# Shaping a minibinder for an ATP synthase E subunit

A lone tryptophan sits among the helices of our target, A-type ATP synthase subunit E 1 from Methanospirillum hungatei JF-1. An 87-residue minibinder lays two helices across the surface around it. All structures and binding outcomes here come from computation, not experiment.

Target sequence: MGLDAVIAEIKEKGRHEAETIVNEGSARKDEIMNAAKQEVEKIHLTVRDEVEKNLSHIISQEEAAAHLIVKRQVLNAQKDLMDQVYKQALDKIVSMPESFHEEAITSLLRKAKEEIPKGRVSCAARDEKILKNVLKQSEFSAYTFGSVIDTDGGIIVESDDGQLQVDYSYRTFLNQVWESGLKDASDSLFA

Starting binder: MSPRRRREILRRLAELRRLIARDERLAARLRREFIRAIDDLLRGRVDSAEGVDHIARIIAAMVGVKIRLALLREEYRELAEELRRGS

Co-folded model of the target and the binder:
Amino acid sequence: MGLDAVIAEIKEKGRHEAETIVNEGSARKDEIMNAAKQEVEKIHLTVRDEVEKNLSHIISQEEAAAHLIVKRQVLNAQKDLMDQVYKQALDKIVSMPESFHEEAITSLLRKAKEEIPKGRVSCAARDEKILKNVLKQSEFSAYTFGSVIDTDGGIIVESDDGQLQVDYSYRTFLNQVWESGLKDASDSLFA
Amino acid sequence: MSPRRRREILRRLAELRRLIARDERLAARLRREFIRAIDDLLRGRVDSAEGVDHIARIIAAMVGVKIRLALLREEYRELAEELRRGS
């Protein structure tokens, strides 16, 4: 048994011990890397889930806001159309022939006598001459001309003491027809 | 009262009944037309300017009928009362 055989055995033992150390180090490295990969994957899934939830909330909020804007715009357009109808209806009544206004004033004076037997009668500037002529009739002898007022038409009658007043202006009648008509339409179209 | 006046009142009351009935039928027709015209305008079935003008004409006619009915009904009431007092 020579010196060469003992040296060879020592070298092989050292080589084996070095291999064991390297293999244990590699296994520990793999263990650390796998744990880190799992933690990174967990973080990615958590972040993705949170982003997805936040995006869903943002989309829902934006859709709700858009629906409210559209609804408001539709309601505003409908209101504008109804305002135009009211204004044009009043304009058409005002634009009626003089005979219509004369007949209306006469009718409204007769109706007013039931409420205010004696008093003053006011009207629009357009109707001043017509009203003064109608008041000359004997059936209206208890009435006097009051004044020209800022109205679209019809009459306003006041008692002499100012305690009673009836408003038989065209706007008053238009408002009654308008409110009743809108109620009827609402009941018929949305019931 | 005189027989002539009584006959005049009865003739006028009959005429007023016919005129009132006519205007009540017209008011009912205008109401139906108004509801239909509003529906057409709000659902976009007609041009907006034409629809607005059409409804505005219906409303103006409804106001005219309302005022005329007030006149006819008041004359009817007055003549009916005169007939009762003179009998």

Names such as W178 always mean target residues, while binder residues go by position. Each step edits the reference, the best design so far, and is judged against it.

1. We begin in the binder's first helix with I to M at position 35, which touches D184, A185 and S188, and in its second with I to Y at position 55, which touches V85. The predicted verdict is strongly detrimental. Methionine loses S188 and tyrosine adds M82. The ring may be too bulky, but either edit could be responsible.

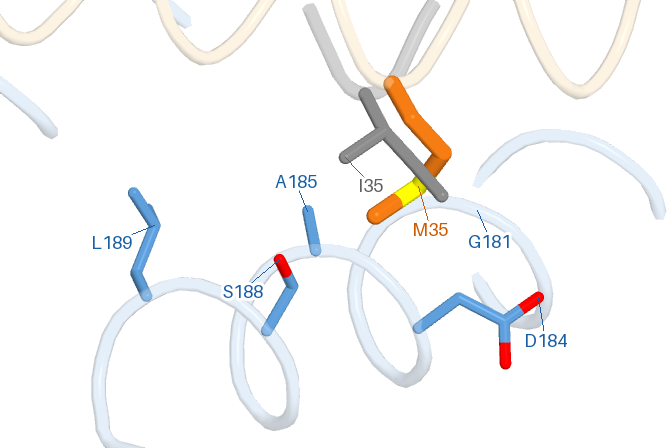
I to M at position 35 near D184, A185 and S188, with the old side chain gray, the new one orange and target residues blue. Throughout, dashed lines are the polar contacts of just the one model drawn; some don't hold up in repeat predictions, and the text doesn't count them.

2. R to E at position 31 replaces a first-helix arginine that forms a salt bridge with D184. Should it be adopted, the target is expected to be held more weakly. Glutamate stays against D184, probably turning attraction into repulsion.

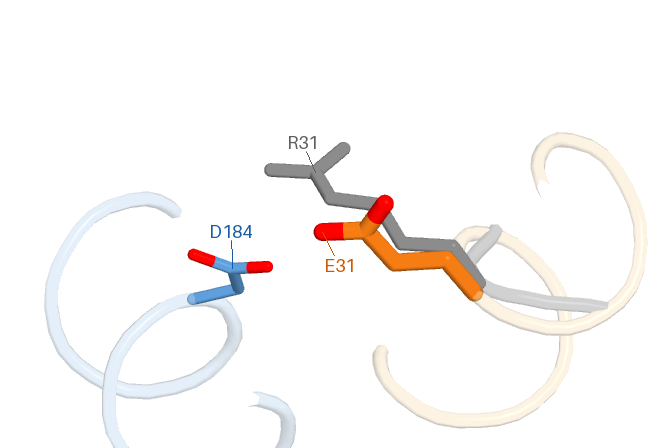
R to E at position 31, beside D184.

3. I to N at position 59 alters a second-helix residue resting on A89, V177 and W178. On this prediction, the edit would make binding weaker. Asparagine keeps only W178, and its polar amide likely suits this greasy patch poorly.

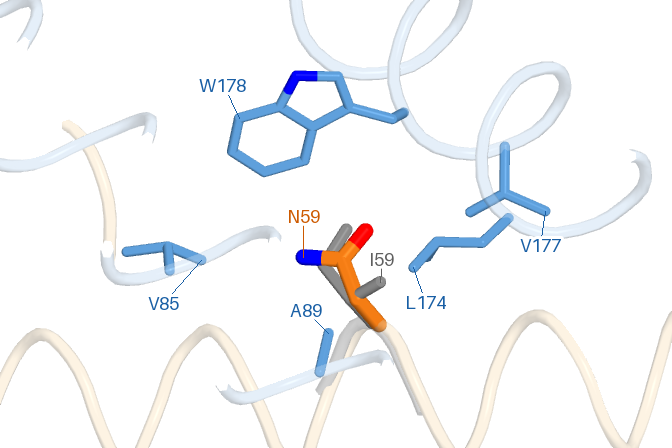
I to N at position 59, near A89, V177 and W178.

4. On the second helix, R to D at position 57, against K92, comes with E to K at position 74, against E114. Given both, the model expects essentially unaltered binding, and the reference stays. Aspartate forms a salt bridge with K92, while lysine meets R110, K111 and E114, whose mixed charges may offer it little net benefit.

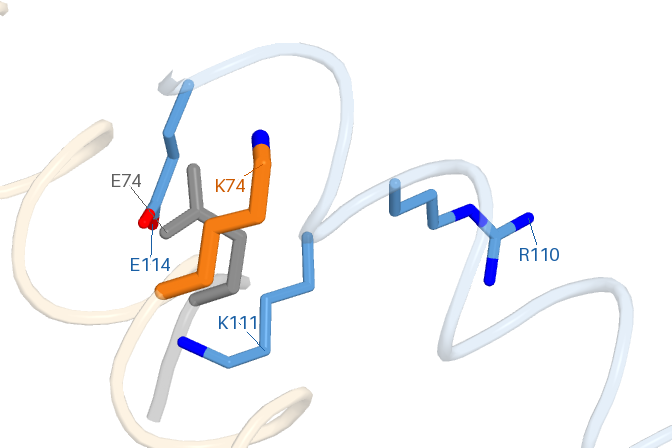
E to K at position 74, with R110, K111 and E114.

5. V to L at position 52 lengthens a second-helix side chain nestled among Q84, V85 and Q88. The computed verdict is severely detrimental. The binder can no longer be placed with confidence, so crowding by the extra carbon is only a guess.

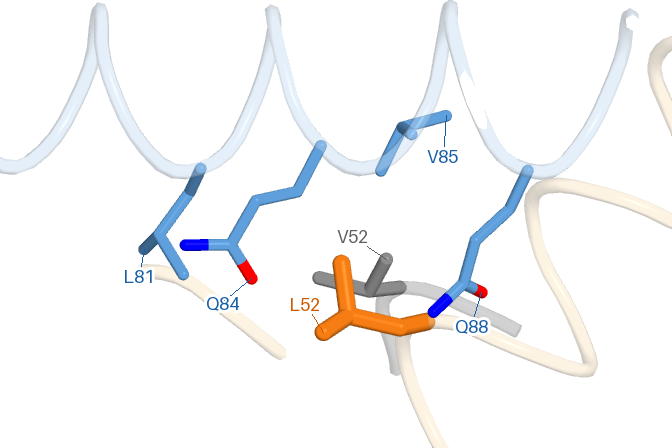
V to L at position 52, near Q84, V85 and Q88.

6. I to D at position 59 revisits the contact with A89, V177 and W178. With this edit, the modelled grip on the target loosens. Aspartate touches A89, L174 and W178, and position 31 loses its salt bridge. Burying a charge among nonpolar neighbours is probably costly.

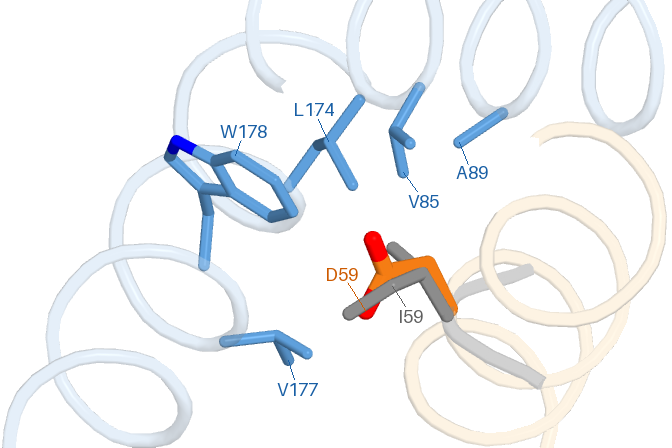
I to D at position 59, near A89, L174 and W178.

7. V to G at position 52 removes the side chain facing Q84, V85 and Q88. On this prediction, binding would be far weaker. Glycine only grazes V85 and Q88, and may also destabilize the helix. Together with step 5, this suggests a space closely fitted to valine.

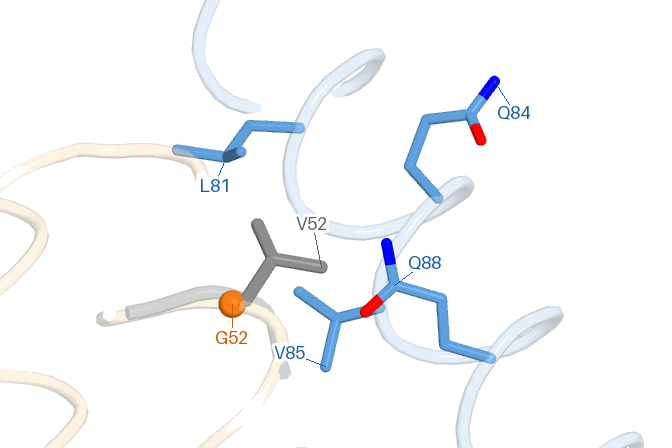
V to G at position 52, near Q84, V85 and Q88.

8. L to T at position 42 changes a first-helix contact with Q78. Given threonine, the model expects diminished binding. The shorter side chain finds no lasting partner, so leucine's reach seems to matter.

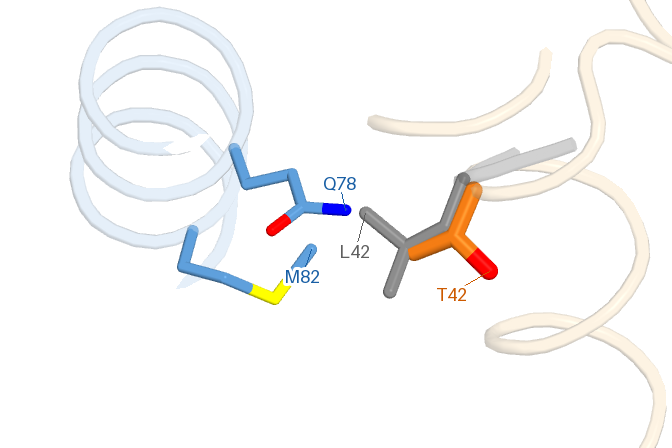
L to T at position 42, with Q78 and M82.

9. R to D at position 57, where arginine lies against K92, now comes alone. The predicted effect is slightly beneficial, and this becomes the reference. Aspartate keeps the contact and adds a salt bridge, likely helping because opposite charges replace a pair of positive ones.

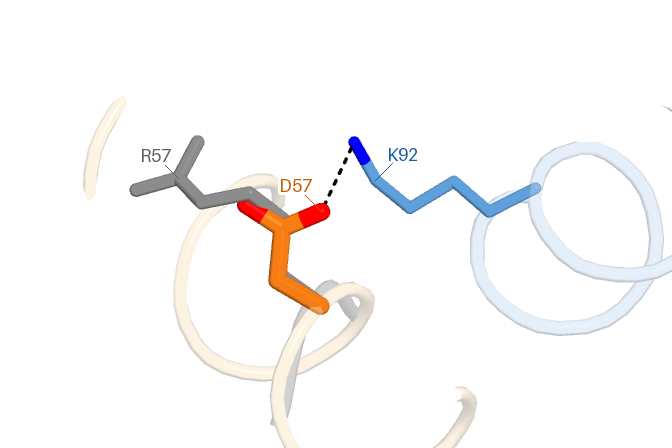
R to D at position 57, beside K92.

10. In the first helix, I to F at position 38, touching M82, joins R to W at position 43, which just brushes L189. Should both be adopted, the predicted hold is weaker. Phenylalanine reaches M82, A185 and L189, while tryptophan stays marginal. Positions 35 and 42 lose some of their partners, perhaps displaced by the added bulk.

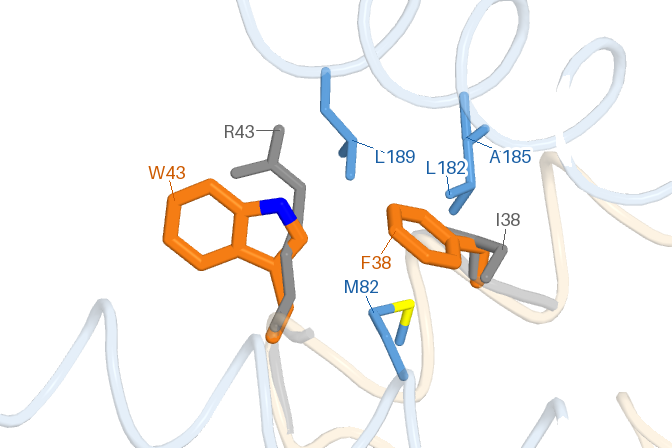
I to F at position 38 and R to W at position 43, near M82, A185 and L189.

11. D to K at position 57, the partner of K92, accompanies E to Y at position 74, next to E114. On this prediction, the pair would weaken binding. Lysine touches K92 without a salt bridge, and tyrosine leans on R110. The lost charge pairing plausibly contributes, though tyrosine's share is unknown.

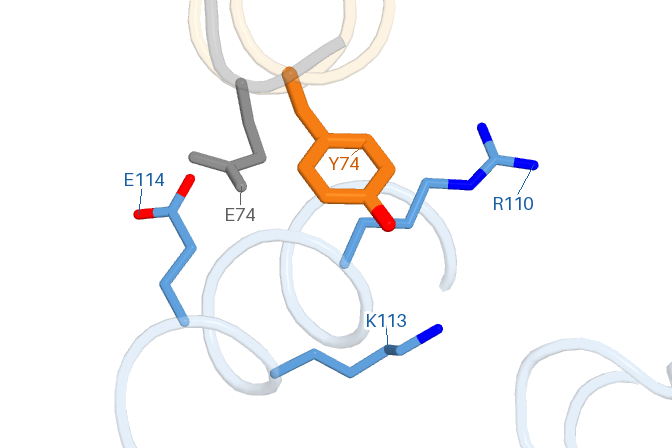
E to Y at position 74, with R110, K113 and E114.

12. I to V at position 59, on A89, V177 and W178, is paired with E to A at position 74, beside E114. Given these, the model expects improved binding, and both enter the reference. Valine keeps A89 and W178, while alanine hardly reaches the target. Removing repulsion from E114 while keeping position 59 nonpolar could explain the gain, but neither edit is tested alone.

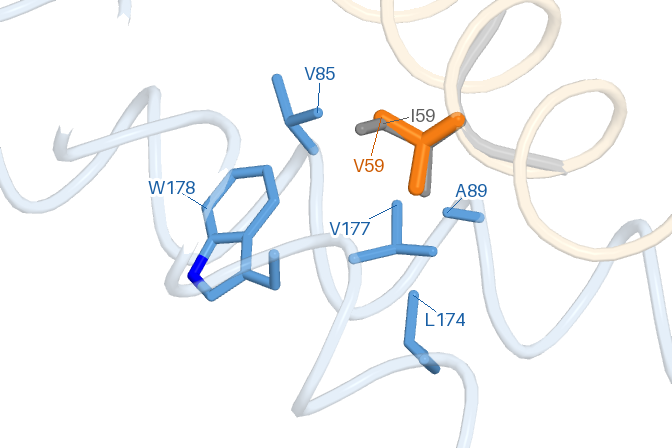
I to V at position 59, near A89, V177 and W178.

13. The second helix takes I to V at position 55, on V85, and L to G at position 71, on S107 and R110. The computed verdict is beneficial, and both are carried forward. Valine retains V85, glycine nearly leaves the interface, and position 42 gains L81 and M82 as positions 35 and 38 shed contacts. Together, the smaller residues may let the helices settle differently.

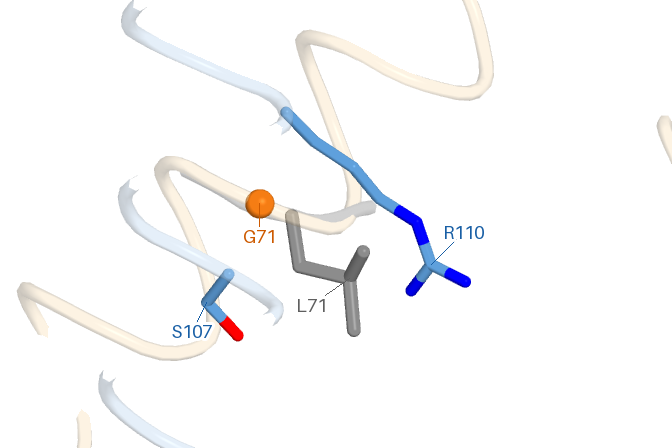
L to G at position 71, with S107 and R110.

14. I to H at position 35, now touching only D184, comes with A to K at position 56, on Q88, A89 and K92. With both, the target is predicted to be held about as tightly, so the reference stands. Lysine keeps alanine's neighbours, and histidine hydrogen bonds to S188, a gain possibly offset by the loss of position 31's salt bridge.

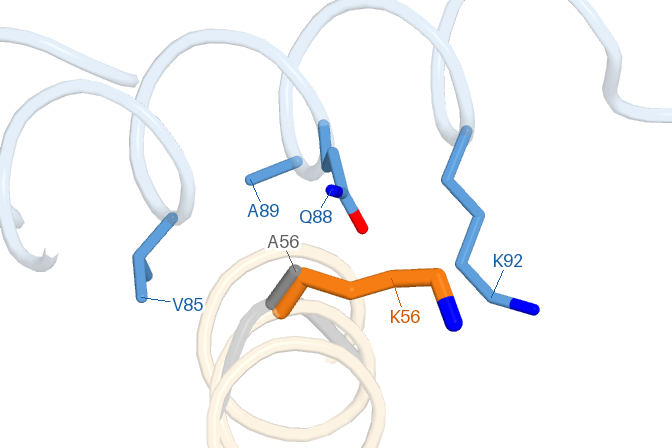
A to K at position 56, near Q88, A89 and K92.

15. V to L at position 55 enlarges the residue facing V85. On this prediction, binding would be little different, and valine stays. Leucine also rests on V85, suggesting that either aliphatic shape serves here.

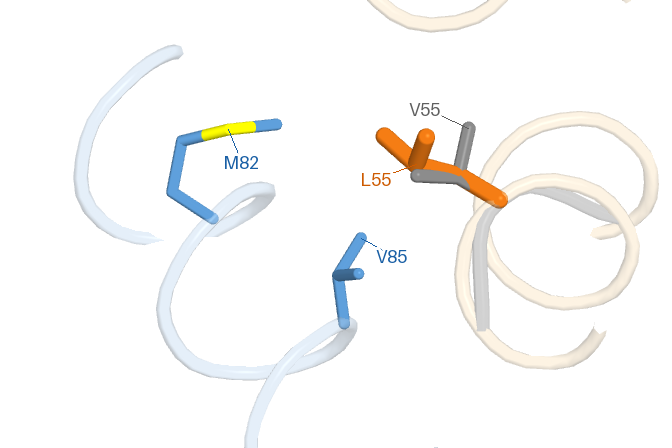
V to L at position 55, with M82 and V85.

16. V to K at position 55, on V85, joins A to E at position 56, on Q88, A89 and K92. Given the pair, the model expects diminished binding. Lysine keeps V85, glutamate loses K92, and position 42 lets go of Q78, L81 and M82. Charges may fit poorly so close to nonpolar V85 and A89.

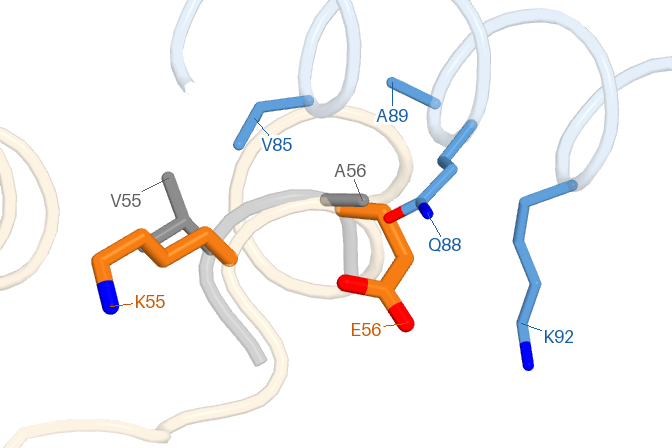
V to K at position 55 and A to E at position 56, near V85, A89 and K92.

17. I to Q at position 35, on D184, accompanies E to Y at position 78, a second-helix glutamate that pairs with K113 but lies near E139. The predicted effect is inconsequential, and neither is kept. Glutamine skims D184 and A185, and tyrosine makes no stable contact. At position 78, losing both an attraction and a repulsion may even out.

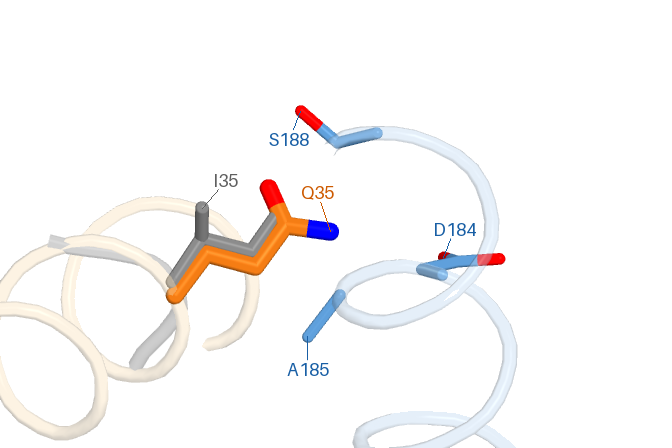
I to Q at position 35, with D184, A185 and S188.

The best design overall comes from step 13 and is predicted to bind far better than the start. It carries I to V at positions 55 and 59, R to D at position 57, L to G at position 71 and E to A at position 74.

Final binder: MSPRRRREILRRLAELRRLIARDERLAARLRREFIRAIDDLLRGRVDSAEGVDHVADIVAAMVGVKIRLAGLRAEYRELAEELRRGS

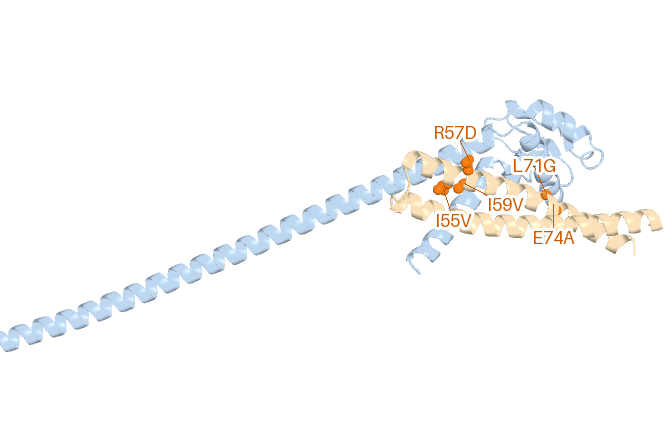
The final complex, with the target pale blue, the binder pale orange and side chains that differ from the start as orange spheres.

The predictions favor a core of modest nonpolar side chains: valine at position 52, valine or leucine at 55 against V85, and a branched hydrocarbon such as valine at 59 against A89 and W178. Leucine at 42 extends the packing toward Q78, L81 and M82. Nonpolar positions 34, 62, 63 and 67 also line the interface, though they are never varied.

Around that core, the predictions favor complementary charges, with arginine at 31 for D184 and aspartate at 57 joining the one at 53 beside K92. Small residues at 71 and 74 appear to suit the stretch from S107 to E114, although that evidence comes from paired edits.

They argue against lengthening or removing the side chain at 52, polar residues at 59, an acid at 31 and a short polar residue at 42. Less certainly, they also discourage aromatic bulk at 38 or 55 and charging 55 and 56 together.